# Mutating a minibinder against a Facklamia SLAP domain-containing protein

The target is a SLAP domain-containing protein from Facklamia.

Target sequence: MALQLVSKRLNIKEPNDPAASFVIERLLVPDAIEQISFAFIPYQEAYVIDSFIVYDSNYNVRVDIQNICGSRKIILSRDKLASSTGTRVGPIPAGEWIVVFKLALPKPNWEWLIEYEVQAQPLITSQMSQ

Starting binder sequence: MSEDEKRVLKEVVKFVLKDADEIKIKPIKVIEDGGYIYKYFNIYAKVKGKEKLFKIIVVDDANN

The predicted pose of the binder on its target:
Amino acid sequence: MALQLVSKRLNIKEPNDPAASFVIERLLVPDAIEQISFAFIPYQEAYVIDSFIVYDSNYNVRVDIQNICGSRKIILSRDKLASSTGTRVGPIPAGEWIVVFKLALPKPNWEWLIEYEVQAQPLITSQMSQ
Amino acid sequence: MSEDEKRVLKEVVKFVLKDADEIKIKPIKVIEDGGYIYKYFNIYAKVKGKEKLFKIIVVDDANN
Repeated sequence: MALQLVSKRLNIKEPNDPAASFVIERLLVPDAIEQISFAFIPYQEAYVIDSFIVYDSNYNVRVDIQNICGSRKIILSRDKLASSTGTRVGPIPAGEWIVVFKLALPKPNWEWLIEYEVQAQPLITSQMSQ
Repeated sequence: MSEDEKRVLKEVVKFVLKDADEIKIKPIKVIEDGGYIYKYFNIYAKVKGKEKLFKIIVVDDANN
């Protein structure tokens, strides 16, 4: 029943500014979504995603989580009980959402590998066609 | 870069770089790799009276 919105392996090369590097990606969210889950796939190196921030199509911050290292699953739902810490519960508007990764300080000539999956659970009704 | 992209970049920079003023965005390079397009920008901003440089990478799916 889940819709896979993203399954990506990004290879970020030469972000060599010691202050910060931000990676910004767009995420298209369809209508009639009950929840969105973000899953990070473990990276073997000691990479740290300093911040993971998600803006919905109305530019509201829906996810703001610090210091992701290793496997992590984050659930943003219309239902507070289903939602992970670090999310803002509420309606899930369709449209273009914005995903932001703030990466830790780079090393020269280092590559960051960002591997993640995004899935959406549709609103389920008795009318759903199968 | 479209006007909508400029607006989104400026809003994100303001949020993640608290107290940033005088934000200027300079496109640097575009790299295509592994089916993605990576657009590199330098962001010059004034933070607490000091000029700082930040790097932003915008990732899009590559078109055919």

All structures and outcomes here are computed predictions, and none has been tested at the bench.

## 1. Y36F+I56Q

The starting binder is the first baseline. Its Tyr36, on strand 2, rests against the target's Lys8 and Leu10, while its Ile56, on strand 3, lies against the target's Phe22 and Ile24. When Y36F+I56Q is introduced, predicted binding holds steady, and the baseline is kept.

The binder docks differently, with neither new residue in lasting contact. A similar outcome in another pose is weak evidence that the original side chains are dispensable.

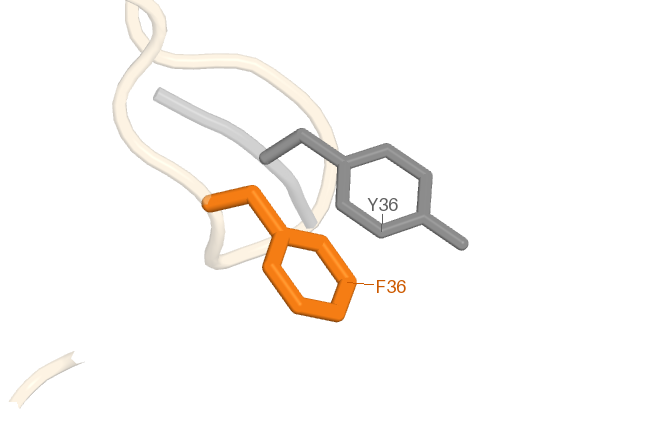
Y36F, with the old binder overlaid on the new pose and the old side chain gray, the new one orange and no target residue (blue in these close-ups) near enough to draw. These views use one predicted model apiece and draw its polar contacts as dashes; the text follows the consensus of the predictions, so the two can differ.

## 2. F15L+L53P

The binder's helical Phe15 sits against the target's Ile53, Tyr55 and Val61, and its Leu53, on strand 3, grazes the target's Asp17 and Ala19. Predicted affinity following F15L+L53P increases, and this variant becomes the baseline.

Leu15 reaches only the target's Tyr55, Pro53 makes no persistent contact, and the binder's Val8, Val12 and Lys55 each lose some packing. A smaller side chain might let the helix settle more comfortably, but the contacts do not explain the gain.

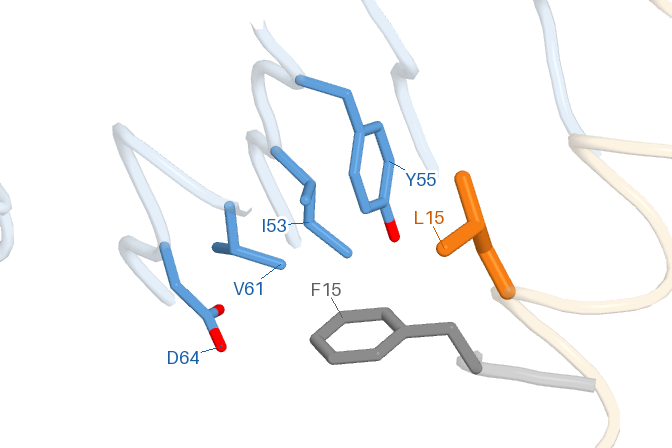
F15L beside the target's Ile53, Tyr55, Val61 and Asp64.

## 3. K29R+V30T

On the binder's strand 1, Lys29 forms a salt bridge with the target's Glu14, while Val30 has no regular partner. With K29R+V30T, affinity will probably stay put, so the baseline stands.

Arg29 leans on the target's Pro15 in place of the salt bridge, and Thr30 stays out of the interface. The binder's Tyr40 gains a hydrogen bond to the backbone of target Lys13. These changes may roughly cancel.

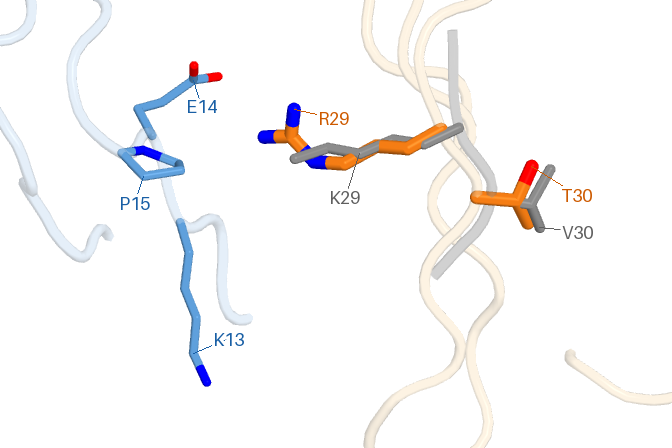
K29R+V30T near the target's Lys13, Glu14 and Pro15.

## 4. K55R+I56Q

The binder's Lys55 hydrogen-bonds to the target's Asn16 and pairs through its backbone with Ala20 and Phe22. Its neighbor Ile56 touches target Ile24. In the K55R+I56Q variant, the modelled interaction is weakened, and the pair is dropped.

The binder adopts another pose, in which neither residue holds on to the target. Both variants containing Gln56 dock differently, suggesting that a hydrophobic side chain here helps seat the strand.

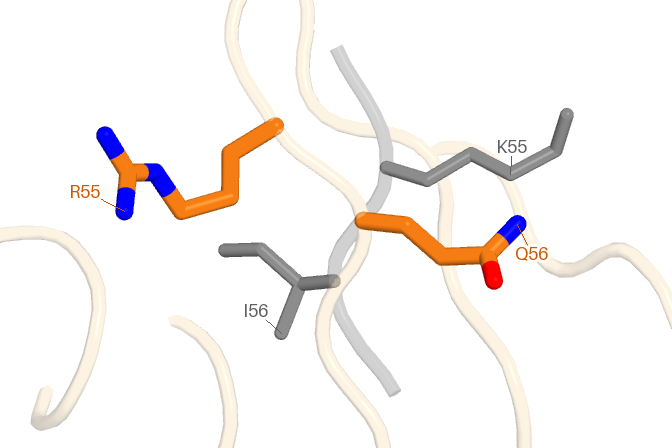
K55R+I56Q, with the old binder overlaid on the new pose and no target residue within drawing range.

## 5. L15V+I56E

In the binder, Leu15 meets the target's Tyr55, and Ile56 meets its Ile24. When L15V+I56E is introduced into the baseline, predicted binding declines sharply, and the variant is discarded.

The pose changes and both contacts vanish. Glutamate would put a charge against a nonpolar surface, while valine is shorter than leucine and less suited to a helix. Either could contribute.

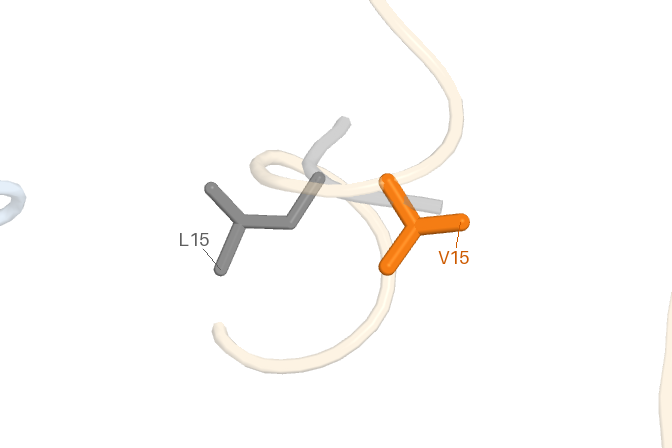
L15V, with the old binder overlaid on the new pose and no target residue close enough to show.

## 6. V16G+V59S

The binder's helical Val16 contacts the target's Phe22. Its Val59, on strand 3, nestles against target Leu10 and Glu25 and pairs with the backbone of Ile24. Predicted affinity following V16G+V59S decreases steeply, leaving the baseline in place.

No reliable pose emerges, so new contacts cannot be read. Both mutations remove hydrophobic surface, and they may also loosen the fold: glycine destabilizes helices, and serine favors strands less than valine does.

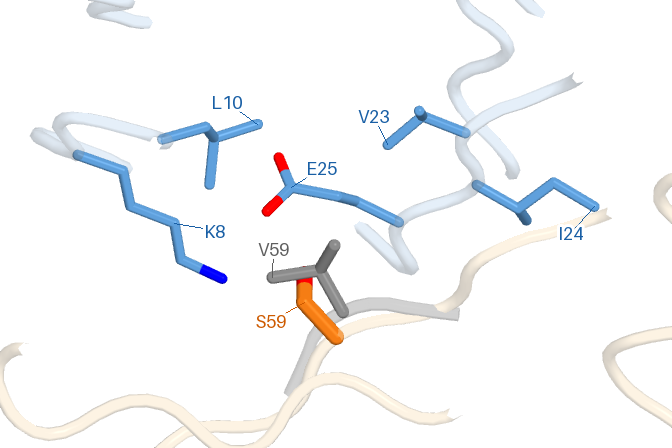
V59S, with the variant overlaid on the earlier pose beside the target's Lys8, Leu10, Val23, Ile24 and Glu25.

## 7. K55E+V59E

The binder's Lys55 and Val59 both pair with the target's backbone, and they also reach its Asn16 and its Leu10 and Glu25, respectively. With K55E+V59E, affinity will probably decrease, so neither mutation is kept.

The pose shifts, but the backbone pairing survives. Glu55 hydrogen-bonds to the target's Asn16 and Ser21, and Glu59 forms a salt bridge with its Lys8. However, Glu59 also sits close to target Glu25. Repulsion and the cost of stripping water from charged groups may outweigh the new bonds.

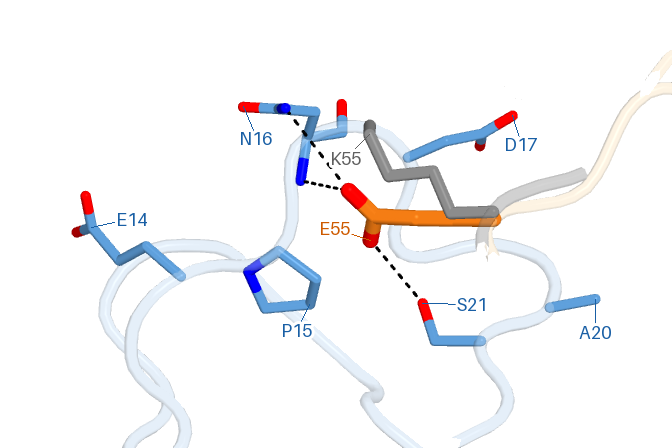
K55E among the target's Glu14, Pro15, Asn16, Asp17, Ala20 and Ser21.

## 8. D4S+F54W

Early in the binder's helix, Asp4 forms a salt bridge with the target's Arg26. On strand 3, Phe54 covers target Ala20 and Phe22. In the D4S+F54W variant, the computed interaction is weakened, and the baseline is retained.

Ser4 loses the bridge, and Trp54 keeps only Phe22. The binder's Tyr40 gains a hydrogen bond to the backbone of target Lys13, but this apparently cannot offset the lost charge pair or a poorer fit of the larger ring.

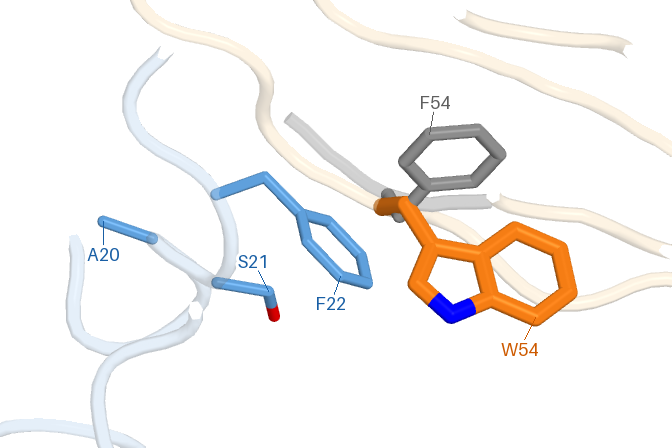
F54W next to the target's Ala20, Ser21 and Phe22.

## 9. E11K+I23G

The binder's helical Glu11 only brushes the target's Tyr59, and its Ile23 lies in a loop with no lasting target contact. When E11K+I23G is introduced, predicted binding improves greatly, and this variant becomes the baseline.

Neither new residue engages the target, but the pose shifts. The binder's Met1 now meets target Phe22 and Lys102, and its Lys6 forms a salt bridge with Asp64. Meanwhile, binder Val12, Leu15 and Val16 release target Ile24, Tyr55 and Phe22, respectively. A flexible glycine in the loop, or the reversed charge, may let the helix present a different surface, though their effects cannot be separated.

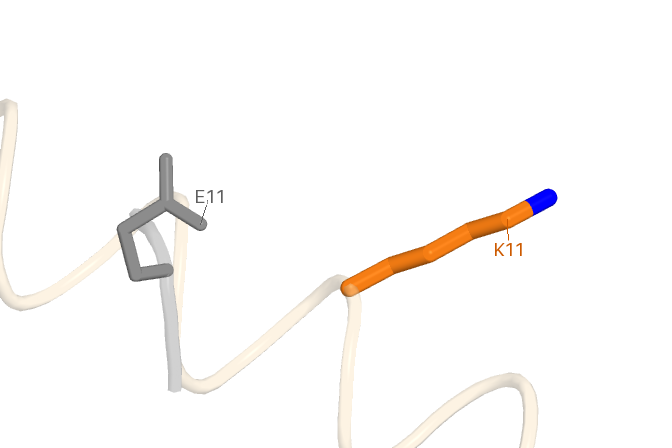
E11K, with the old binder overlaid on the new pose and no target residue near enough to appear.

## 10. K6Y+F54Y

In this baseline, the binder's Lys6 pairs with the target's Asp64, and its Phe54 touches target Phe22. Predicted affinity following K6Y+F54Y decreases, and the pair is set aside.

Tyr6 lies against the target's Ile53 and Asp64, replacing the salt bridge with a hydrogen bond. Tyr54 still meets Phe22. Both variants that enlarge Phe54 fare worse, so its hydrophobic site may prefer a plain phenyl ring, although each carries another mutation.

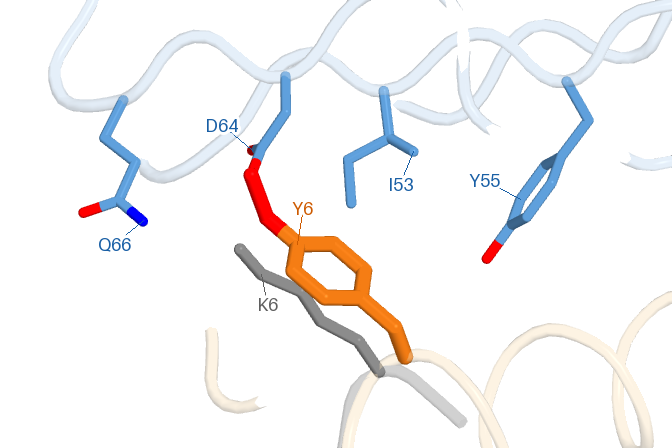
K6Y beside the target's Ile53, Tyr55, Asp64 and Gln66.

## 11. L17Y+Y38H

The binder's helical Leu17 fits against the target's Ile24, Arg26 and Ile98, and its backbone hydrogen-bonds to Arg26. On strand 2, Tyr38 covers target Asn11 and Ile12 and bonds to the Asn11 backbone. With L17Y+Y38H, affinity will probably fall a long way, so the baseline stays.

Tyr17 hydrogen-bonds to the backbone of target Ile24 and Arg26 but no longer packs against Ile24. His38 touches only target Leu10, which binder Tyr36 releases. Other contacts rearrange too, bringing binder Asp61 near target Glu25. The bulkier Tyr17 and shorter His38 may each disturb a close fit.

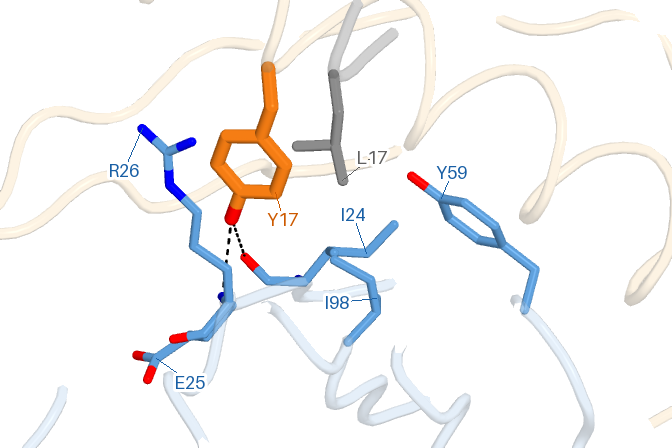
L17Y among the target's Ile24, Glu25, Arg26, Tyr59 and Ile98.

## 12. V13W+Y38R

The binder's helical Val13 touches the target's Ile24, while its Tyr38 grips target Asn11 and Ile12. In the V13W+Y38R variant, the predicted interaction is weakened, and the mutations are dropped.

Trp13 spreads across the target's Ile24, Tyr55, Tyr59 and Ile98. Arg38 keeps the hydrogen bond to Asn11 but loses the ring's packing, and binder Tyr36 and Tyr40 lose their hold on target Leu10 and Lys13, respectively. The extra helix contacts apparently cannot make up for a looser strand 2.

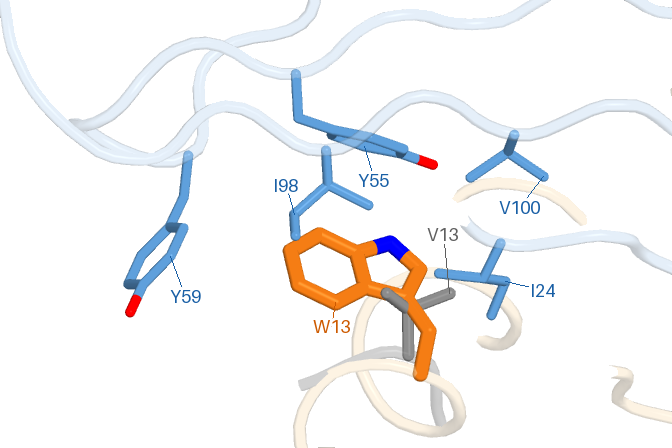
V13W against the target's Ile24, Tyr55, Tyr59, Ile98 and Val100.

## 13. K6I+D21E

The binder's Lys6 and Asp21, toward opposite ends of the helix, form salt bridges with the target's Asp64 and Arg26, respectively. When K6I+D21E is introduced, predicted binding holds steady, and the baseline is unchanged.

Both bridges disappear. Ile6 instead nestles against target Ile53 and Tyr55, with a backbone hydrogen bond to the latter. Binder Met1 gains target Ser51, while binder Leu17 loses Ile24. New packing may compensate for the bridges, or they may contribute little.

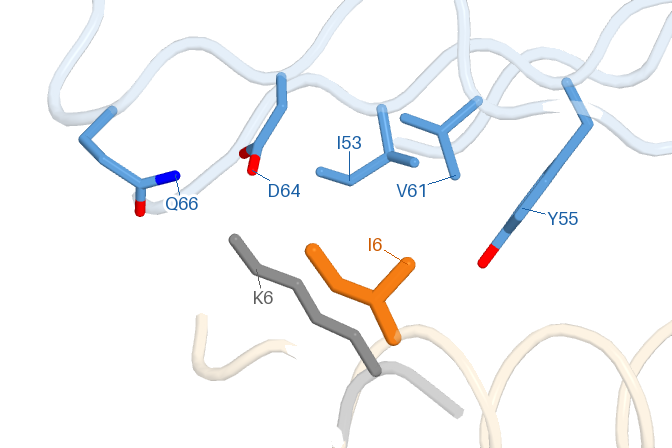
K6I near the target's Ile53, Tyr55, Val61, Asp64 and Gln66.

## 14. D21A+K55R

The binder's Asp21 pairs with the target's Arg26, and its Lys55 touches target Ala19 while bonding to Phe22 backbone to backbone. Predicted affinity following D21A+K55R is maintained, and the baseline is kept.

Ala21 gives up the bridge, and binder Leu17 stops packing against Arg26. Arg55 preserves the backbone pairing, contacts target Pro15 and Ser21, and forms a salt bridge with Asp17. Its tolerance here points toward Gln56 as the problem in variant 4, though the baselines differ.

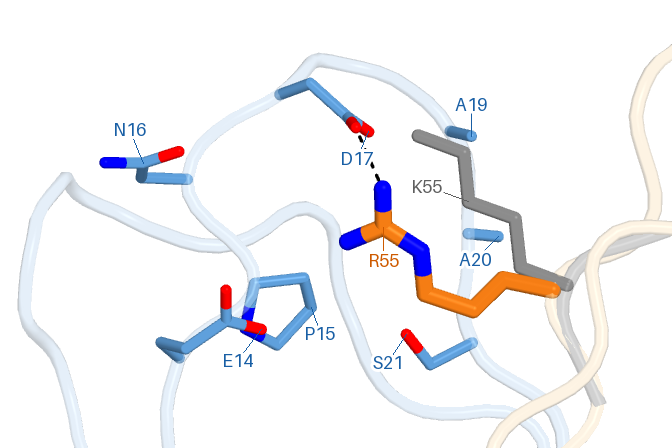
K55R beside the target's Pro15, Asn16, Asp17, Ala19 and Ser21.

## 15. D21E+K39R

The binder's Asp21 bridges to the target's Arg26, whereas its Lys39, on strand 2, has no steady partner. With D21E+K39R, affinity will probably stay put, so neither is adopted.

Glu21 only skims Arg26, and Arg39 remains unengaged. With no new contact to compensate, this result suggests that the Asp21 bridge adds little, consistent with the other variants at this position.

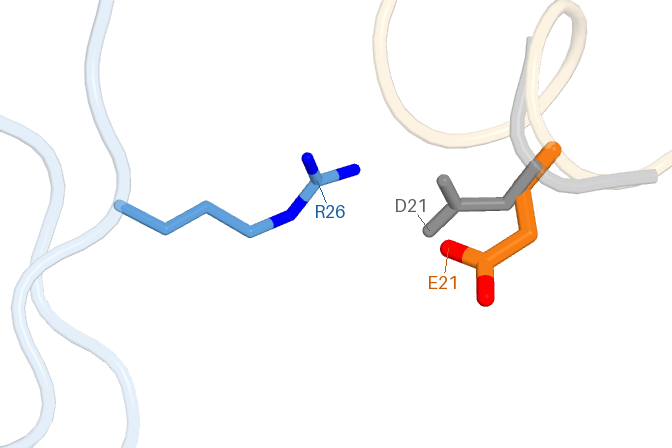
D21E next to the target's Arg26.

## 16. L17M+V58P

The binder's Leu17 lies against the target's Ile24, Arg26 and Ile98, and its Val58, within strand 3, just grazes Ile24. In the L17M+V58P variant, the modelled interaction is greatly weakened, and the variant is rejected.

Met17 loses Ile24 and the hydrogen bond to Arg26, and Pro58 makes no lasting contact. Binder Tyr36 and Tyr38 release target Leu10 and Asn11, and binder Asp21 approaches the like-charged target Glu96. Proline lacks an amide hydrogen and fits poorly within strands, so it may distort the binder's sheet.

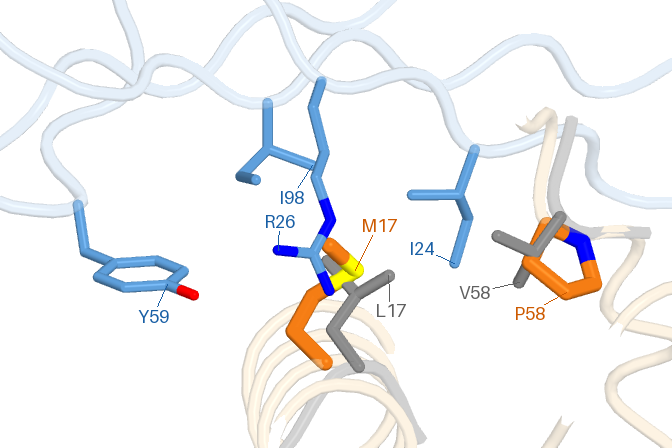
L17M+V58P near the target's Ile24, Arg26, Tyr59 and Ile98.

## 17. L17E+Y38L

The binder's Leu17 occupies the target's Ile24, Arg26 and Ile98 patch, while its Tyr38 holds target Asn11 and Ile12. When L17E+Y38L is introduced, predicted binding declines, and the baseline remains.

Glu17 gains a salt bridge with Arg26 but loses Ile24 and sits near the target's negative Glu96. Leu38 keeps Ile12 but cannot hydrogen-bond through its side chain. Tyrosine probably suits position 38 because it supplies both a broad ring and a hydroxyl.

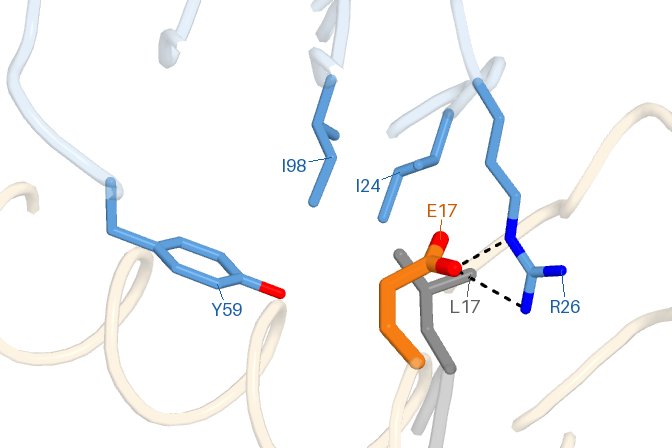
L17E beside the target's Ile24, Arg26, Tyr59 and Ile98.

## 18. L9A+V58K

The binder's helical Leu9 rests on the target's Phe22, and its Val58 lightly touches target Ile24. Predicted affinity following L9A+V58K decreases, so the pair is not carried forward.

Ala9 still reaches Phe22, but offers less hydrophobic surface. Lys58 lies along Ile24 and brings its positive charge close to the target's Arg26. Thinner packing, repulsion or both could account for the loss.

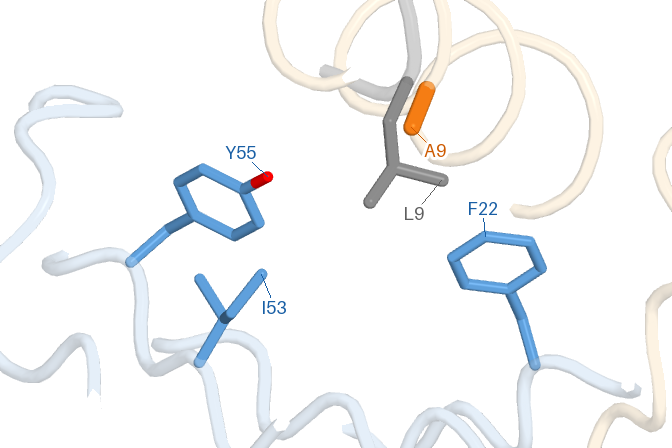
L9A near the target's Phe22, Ile53 and Tyr55.

## 19. I56F+V58D

The binder's Ile56 spans the target's Phe22 and Ile24, with Val58 at the fringe of Ile24. With I56F+V58D, affinity will probably decrease sharply, and the baseline is retained.

Phe56 keeps both partners, and Asp58 gains a salt bridge with target Arg26, but binder Val13 loses Ile24. The larger ring may crowd the helix, and aspartate is a poor strand former. A complementary charge alone is apparently not enough at position 58.

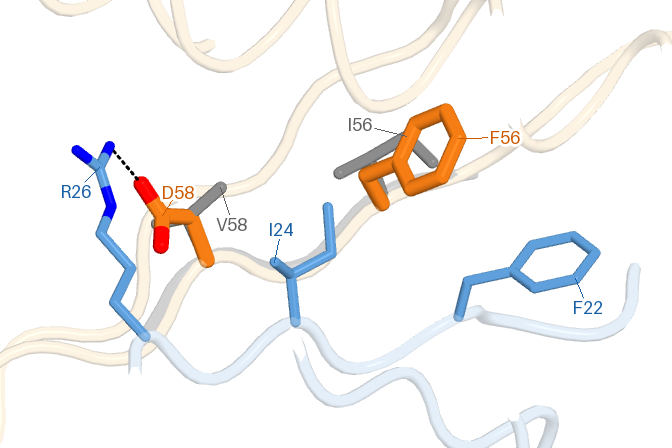
I56F+V58D against the target's Phe22, Ile24 and Arg26.

## What the predictions favor

The best design overall is variant 9, which carries F15L+L53P and E11K+I23G. It has a confidently modelled interface and is predicted to bind far better than the starting binder.

Final binder sequence: MSEDEKRVLKKVVKLVLKDADEGKIKPIKVIEDGGYIYKYFNIYAKVKGKEKPFKIIVVDDANN

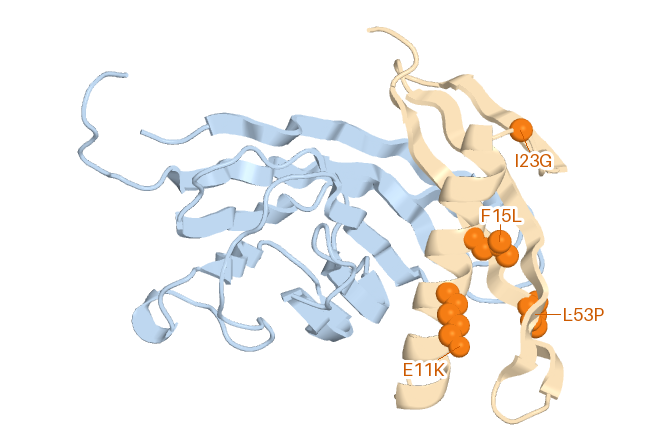
The final complex, with the target pale blue, the binder pale orange and side chains that differ from the start shown as orange spheres.

The predictions favor a binder that pairs a strand with the target's backbone at Phe22 and Ile24, here through binder positions 55, 57 and 59. Hydrophobic side chains cover those same target residues: Phe54 and Ile56 from the strand, and Leu9, Val13 and Leu17 from the helix. On the adjacent strand, the binder's Tyr36, Tyr38 and Tyr40 line the target's Lys8 to Lys13 stretch, with Tyr38 providing both packing and a hydrogen bond. Since mutations come in pairs, these individual preferences remain inferences.

Peripheral charges appear more negotiable. Binder position 21 tolerates glutamate or alanine, 55 can accept arginine, and 6 can trade its salt bridge for isoleucine packing. Positions with little direct contact also deserve attention, as the largest predicted gain comes with changes at 11 and 23 and a reseated helix.

The predictions argue against polar residues at binder positions 56 and 59, larger rings at 54, replacing Leu17 or Tyr38, and proline or charge at 58. They also discourage like charges near the target's Glu25, Arg26 and Glu96. A new salt bridge seldom appears to repay a disturbed hydrophobic fit.